# Binding an exposed strand edge on a CinA domain

The edge of a β-sheet poses a particular chemical problem. Its backbone offers hydrogen bonds to almost any strand, so a selective partner must also match the greasy and charged side chains around it. Here the edge belongs to a CinA C-terminal domain-containing protein from Actinomycetes, and the partner is a 63-residue minibinder.

Target sequence: MGSPAELLVHALRERDATLACAESLTGGRLAARMTDVAGSSAVFVGGVVSYWTRIKVDVLGVAAETVERHGVVSAECAVEMAEGARRLLGTTYALSTTGVAGPDRQEDQAVGTVFVGIAGPDGAEVLALRLSGDRFTIQEASVDHALSALADMIGLTTSS

Starting binder: RAWRLRFQFKSKEQFRKALKAVRKELKKAKKKGKDLDDEETFRLMAEVLEKNGFKVEFTEEEA

A model of the two together, with the target as the first chain:
């Protein structure tokens, strides 16, 4: 069986669809997971590692009010990051990740608090996650959940 | 343990309103001296989202 990334590359290709990402806590791991798949350049356009708040606002167009009211570790910010990446890179879908990988808390949010945004032509989706483990485990699980959620959105997931 | 809550929306207004309701209920629980654990927090979030018209997928997963 192929990995989630392999399945997504195949499915996106069949649909003539493209994908962008906006990463914060995952630091480029989501993009790397996609580019590990041979042939991914047909569907994976690129991404932004918006690690600083300023990049979320200035490059991805996250509203300053969203950051002020809700912070960058929030469902609202995740959705705006995904929508921003979709618009900026001109893709069919976009995924975003923002959250607290640890070891320190951020914005009074516990380590393992993660939001995933998915932007698509028919609407948006968000995941709120509470993950456990060390920093690396949280970062990798965030990628896993993001890829699986997009697969579900486009109708790929048939089991578990 | 991992806790996952997933929902989709077409309207940003509905989305913002629902999240405002979620935050209001979480704040209310805190004021009553409840220390909600992660499961209780995610169940409350799911309940409020459902009351606001969202179809919510809530799962517990092995980490």

All structures and binding effects described here are computed estimates, which only experiments could confirm.

The binder's first strand pairs with the target strand from Ala124 to Arg130. Its first helix faces the target helix bearing Ala75, Glu76, Val79 and Glu83, while its second lies near target Ala128 and Arg130. Each trial makes one or more swaps in the baseline, the best binder so far, and is compared with it.

## The paired strands and target Arg130

Trial 1, A2D + T41E, is predicted to boost binding. On the binder's first strand, Ala2 only grazes the target, whereas Asp2 rests against target Leu131 and hydrogen-bonds to Ser132, including its backbone. Binder Arg1 gives up its own bond to that serine. In the second helix, Thr41 has no lasting contact, but Glu41 forms a salt bridge with target Arg130. Either new polar pairing could explain the gain, and both swaps enter the baseline.

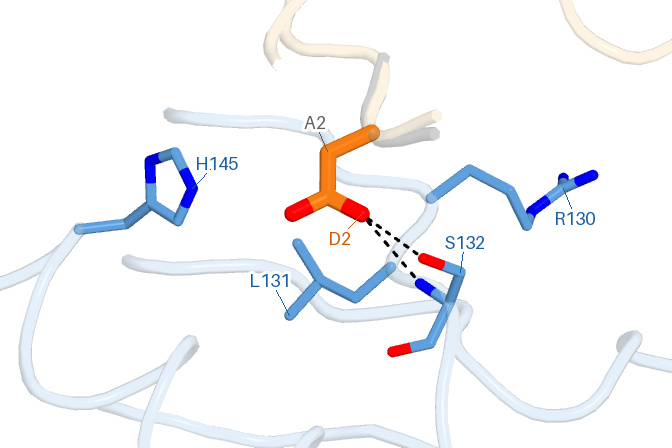
A2D beside target Arg130, Leu131 and Ser132, with the old side chain gray, the new one orange and target residues blue. Throughout, dashed lines are the polar contacts of just the one model drawn; the description keeps to bonds found in a majority of the models.

Trial 2, F42L, is computed to be favorable. In the second helix, Phe42 lies against target Ala128, Leu129 and Arg130. Leucine loses the Leu129 contact, but binder Met45 now reaches target Ala128, and binder Glu61 meets target His145. The smaller side chain may let the binder settle more comfortably. Leu42 is kept.

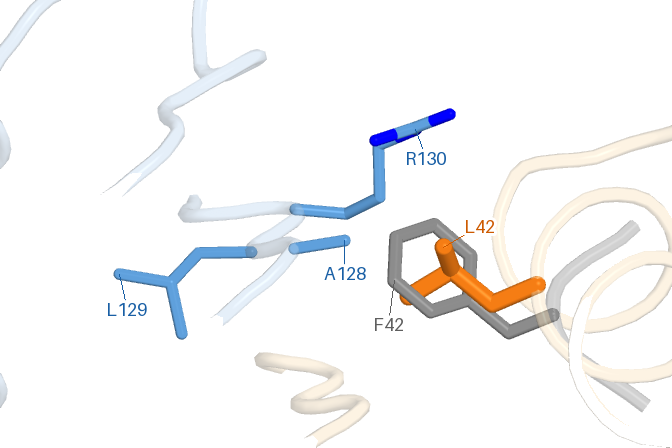
F42L with target Ala128, Leu129 and Arg130.

Trial 3, R6V + Q8E, leaves predicted binding about the same. On the first strand, Val6 touches target Glu125 and Leu127 but lacks arginine's salt bridges to Glu125 and Asp152. Glu8 stays against Glu125, as glutamine does, now bringing like charges together. These charges seem to matter little overall, perhaps because water screens them. The baseline stands.

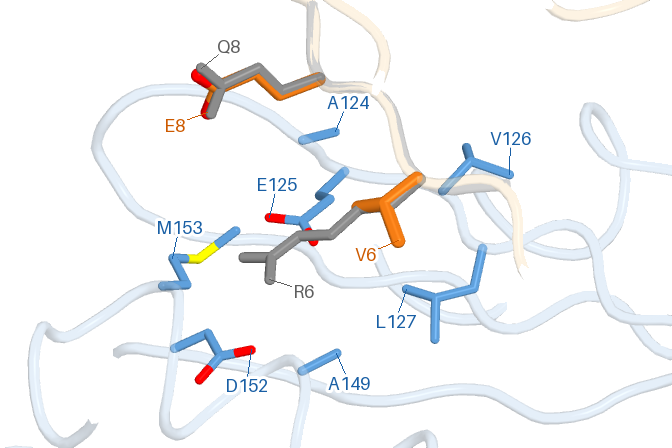
R6V + Q8E with target Glu125, Leu127 and Asp152.

## The first strand and the helix beside it

With L5I + R23S in trial 4, predicted binding is far weaker. Ile5 preserves the strand's backbone bond to target Ala128 and adds packing there. In the first helix, Ser23 loses arginine's hydrogen bond and packing with target His70, along with its salt bridge to Glu76. Binder Glu61 also leaves target His145. The lost helix contacts are a plausible cause, although a β-branched residue at position 5 may also fit poorly. Neither swap is kept.

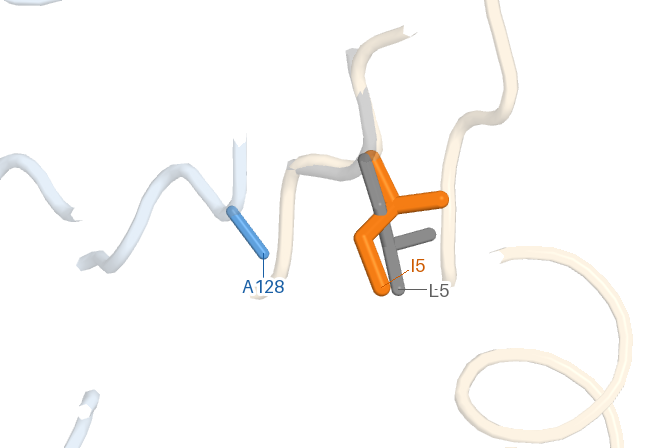
L5I beside target Ala128.

Trial 5, W3V + R23Y, is predicted to be severely damaging and is set aside. Val3 keeps the strand's backbone bond to target Arg130 but loses the packing that tryptophan supplies. Tyr23 touches target His70 and Glu76, exchanging the Glu76 salt bridge for a hydrogen bond and losing the bond to His70. Binder Glu61 again leaves target His145. This trial alone cannot divide the cost between the swaps.

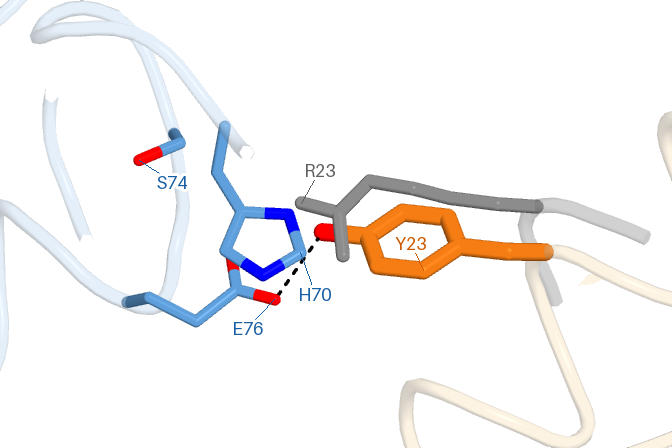
R23Y with target His70, Ser74 and Glu76.

In trial 6, R1T + F7H is computed to be highly unfavorable, so the baseline holds. At the binder's tip, threonine merely brushes target Arg130 and Ser132, as arginine does. On the strand, His7 retains phenylalanine's backbone bond and packing with target Val126. The contacts do not explain the result, though a more polar ring beside valine may be costly.

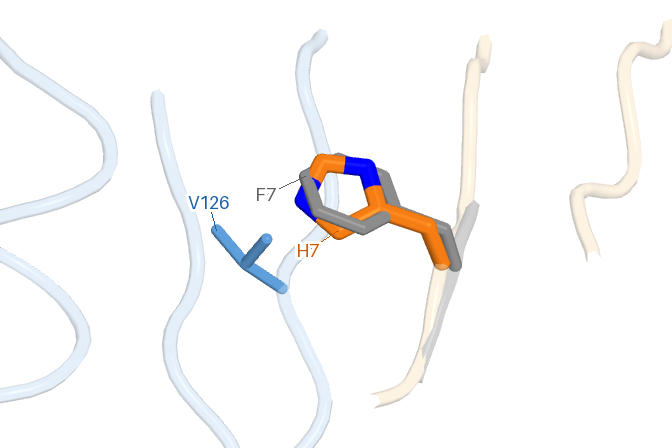
F7H beside target Val126.

## The target helix around Glu76

Trial 7 introduces L19M + D38N, and the design is predicted to bind more tightly. In the first helix, Leu19 touches target Glu76, while the longer, flexible methionine also reaches Ala75. In the second helix, Asn38 lies against target Arg130 just as aspartate does. Elsewhere, binder Gln8 gains a hydrogen bond to target Glu125, and binder Lys10 and Lys12 settle against target Asp122 and Glu83, respectively. The gain may reflect a closer fit overall, and both swaps are carried forward.

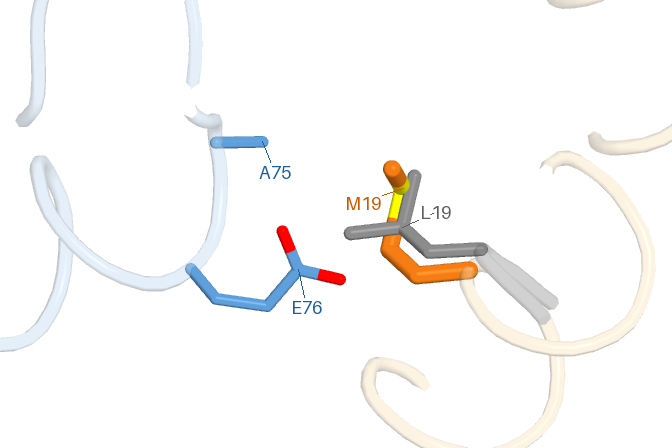
L19M with target Ala75 and Glu76.

Trial 8, F15L, is predicted to diminish binding. From the first helix, Phe15 spans target Ala75, Glu76 and Val79 on the helix and Val126 on the strand. Leucine keeps the helix contacts but falls short of Val126. Binder Phe9 picks up target Glu125 and Val126, while binder Arg6, Lys10 and Lys12 lose packing. This lone swap suggests that the ring's reach matters beyond simple greasiness, and Phe15 stays.

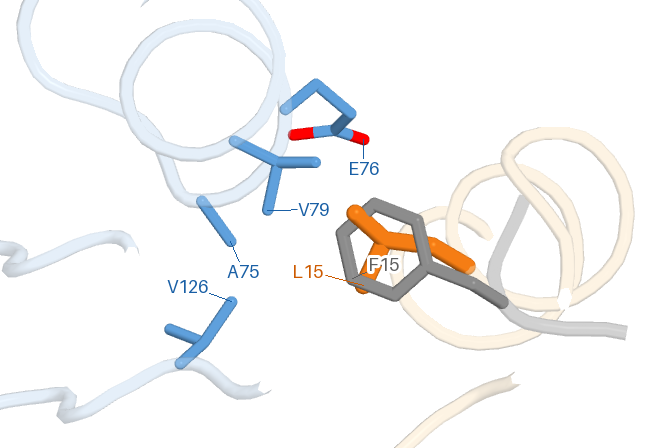
F15L with target Ala75, Glu76, Val79 and Val126.

Trial 9 makes R23Y alone, which is predicted to be tolerated, with no clear change. Tyrosine again lies against target His70 and Glu76 and hydrogen-bonds to the latter, apparently an adequate substitute for arginine's contacts. That points toward W3V as the main liability in trial 5, although the baseline has since changed. Arg23 remains.

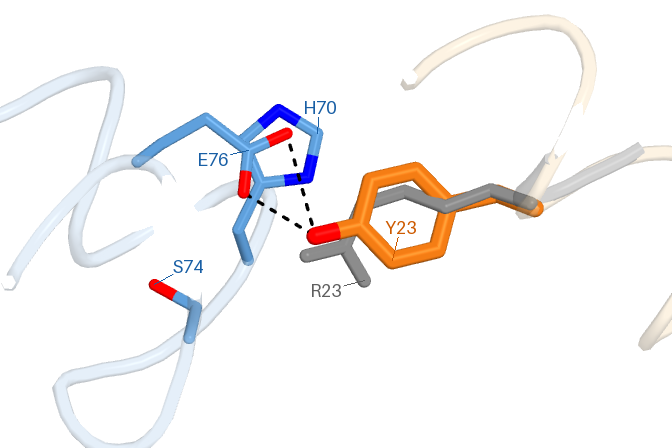
R23Y beside target His70, Ser74 and Glu76.

For K10Y + F15I in trial 10, predicted binding is weaker. In the loop after the first strand, Tyr10 adds target Gly123 to lysine's contact with Asp122. Ile15 retains only target Ala75 from phenylalanine's patch. Binder Phe9 again gains contacts, while binder Arg6 loses packing with target Glu125 and binder Lys12 parts from target Glu83. Poor filling at position 15 would agree with trial 8, though Tyr10 may contribute. Both swaps are dropped.

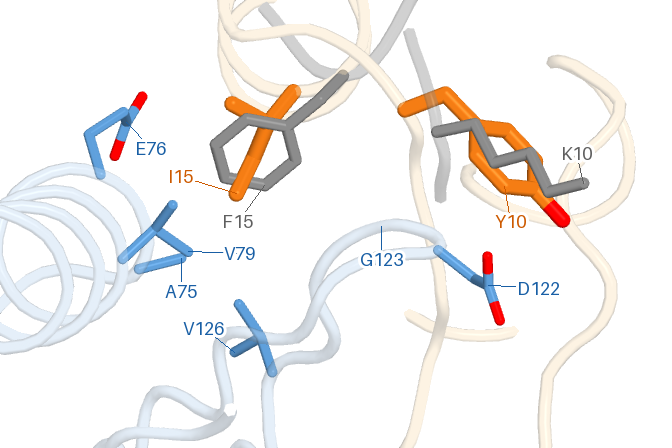
K10Y + F15I with target Ala75, Glu76, Val79, Asp122, Gly123 and Val126.

## Side chains along the strand and first helix

Trial 11, R4E + R23Y, is computed to be roughly neutral. On the first strand, Glu4 keeps arginine's contacts with target Leu127 and Leu129 and adds packing and a hydrogen bond with His145. Tyr23 behaves as in trial 9. The new bond may only repay the cost of taking polar groups out of water, and the baseline is unchanged.

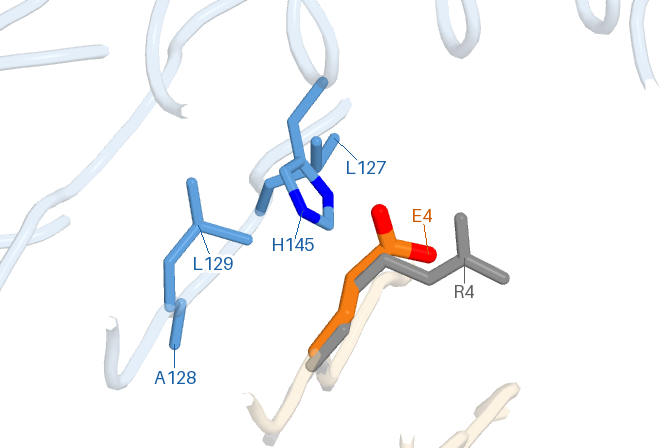
R4E with target Leu127, Leu129 and His145.

In trial 12, R4G + R6K makes little difference to predicted binding. Gly4 gives up the packing against target Leu127 and Leu129. Lys6 still touches target Glu125 and Leu127 and keeps the salt bridge to Asp152, but loses the one to Glu125. Together with trials 3 and 11, this suggests that neither arginine is essential. The swaps are not adopted.

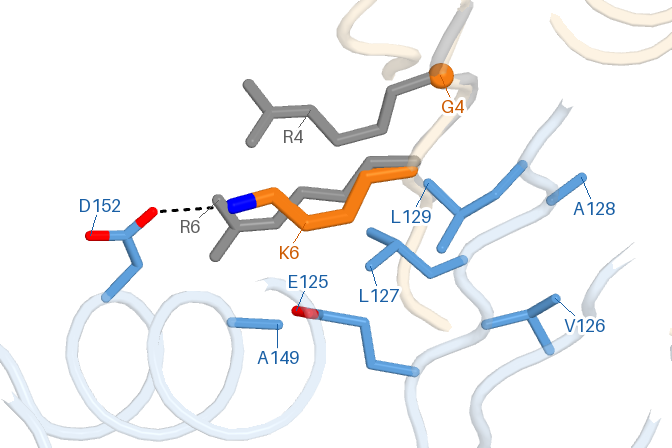
R4G + R6K with target Glu125, Leu127, Leu129 and Asp152.

The design in trial 13, W3V + K12R, is predicted to bind more weakly and is discarded. Val3 again loses tryptophan's packing against target Arg130. In the first helix, Arg12 keeps lysine's salt bridge to target Glu83 but loses the packing and approaches the like charge of target Arg87. Binder Gln8 also loses its hydrogen bond. Either swap could hurt, but both trials containing W3V suggest that a broad aromatic face suits Arg130.

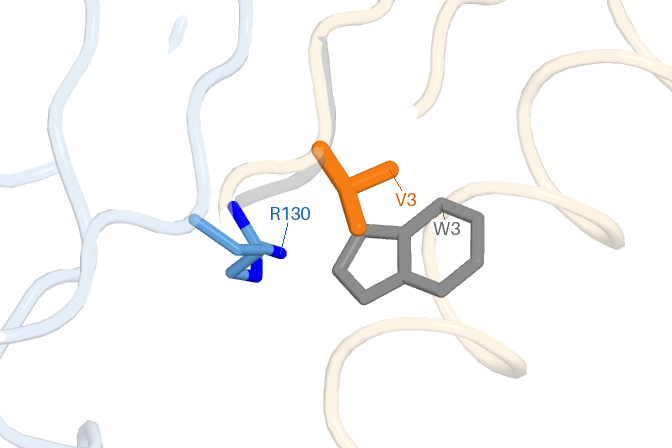
W3V beside target Arg130.

Trial 14, R1S + R4E, is predicted to be tolerated without benefit. Ser1, like arginine, only skims target Arg130 and Ser132, and Glu4 again hydrogen-bonds to target His145. As in trial 11, an added contact brings no evident gain, so the baseline stays.

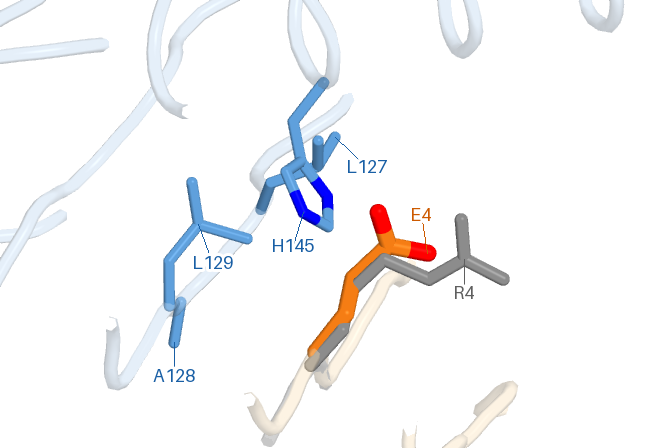
R4E beside target Leu127, Leu129 and His145.

Trial 15, K12Y + F15N, is predicted to diminish binding sharply. Tyr12 touches target Glu80 in place of lysine's salt bridge to Glu83. Small, polar Asn15 abandons the hydrophobic patch and scarcely reaches target Glu76. Binder Phe9 gains target Val126, but binder Arg6, Gln8 and Lys10 lose contacts. Vacating the patch probably compounds the lost charge pair, and neither swap is retained.

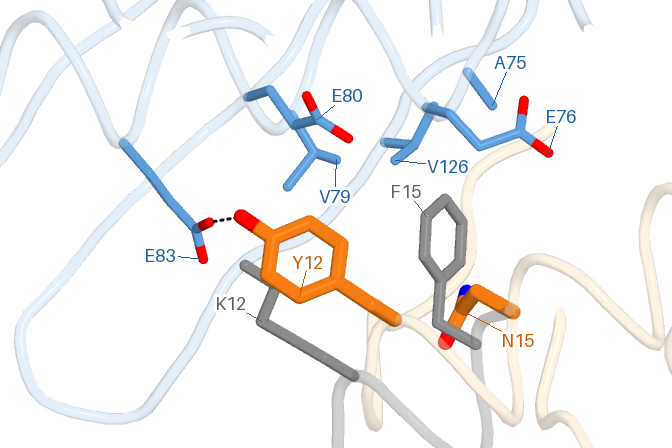
K12Y + F15N with target Glu76, Val79, Glu80, Glu83 and Val126.

In trial 16, L5W + R6K is computed to be strongly unfavorable. Trp5 keeps the backbone bond to target Ala128 and adds packing there, while Lys6 preserves arginine's salt bridges. Binder Gln8 loses its hydrogen bond and Lys10 and Lys12 lose packing, although Phe9 and Lys10 make new contacts. Since Lys6 is tolerated in trial 12, the bulky tryptophan is the likelier cause, perhaps by distorting the fit. The baseline is retained.

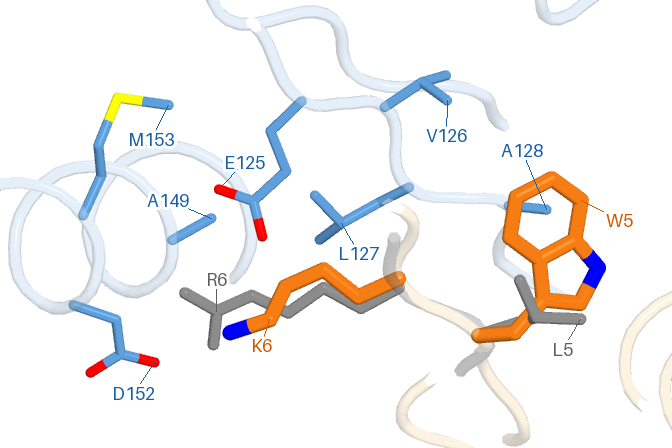
L5W + R6K with target Glu125, Leu127, Ala128 and Asp152.

## The whole interface

The best design is the baseline from trial 7, carrying A2D + L19M + D38N + T41E + F42L. Its predicted binding is far stronger than that of the starting binder, and its interface is modelled with confidence.

Final binder: RDWRLRFQFKSKEQFRKAMKAVRKELKKAKKKGKDLDNEEELRLMAEVLEKNGFKVEFTEEEA

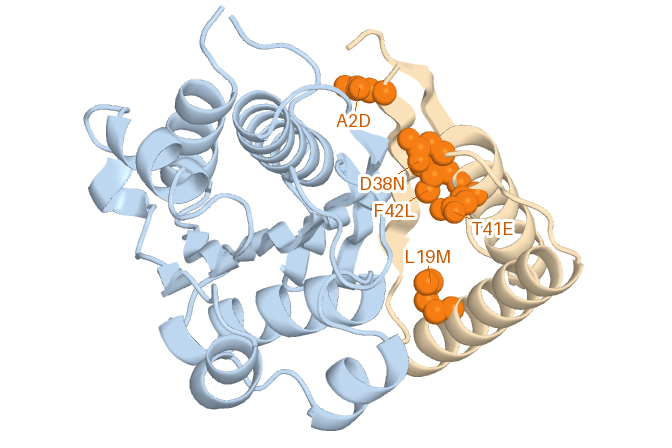
The final complex, with the target pale blue, the binder pale orange and side chains that differ from the start as orange spheres.

The predictions favor a binder strand whose positions 3, 5, 7 and 9 pair with the backbone of target Arg130, Ala128, Val126 and Ala124. The clearest side-chain preferences are binder Phe15, bridging the target's helix and strand, and leucine over phenylalanine at 42. Binder Trp3 appears to suit target Arg130, and position 23 seems to need a long hydrogen-bonding residue, arginine or tyrosine, that reaches target His70 and Glu76. Binder Asp2 with Glu41, and Met19 with Asn38, are favored as pairs.

Binder positions 1, 4, 6 and 8 appear permissive. The predictions argue against smaller residues at 15 and, on the less certain evidence of paired swaps, against valine at 3, isoleucine or tryptophan at 5, histidine at 7, serine at 23 and replacing Lys12 opposite target Glu83.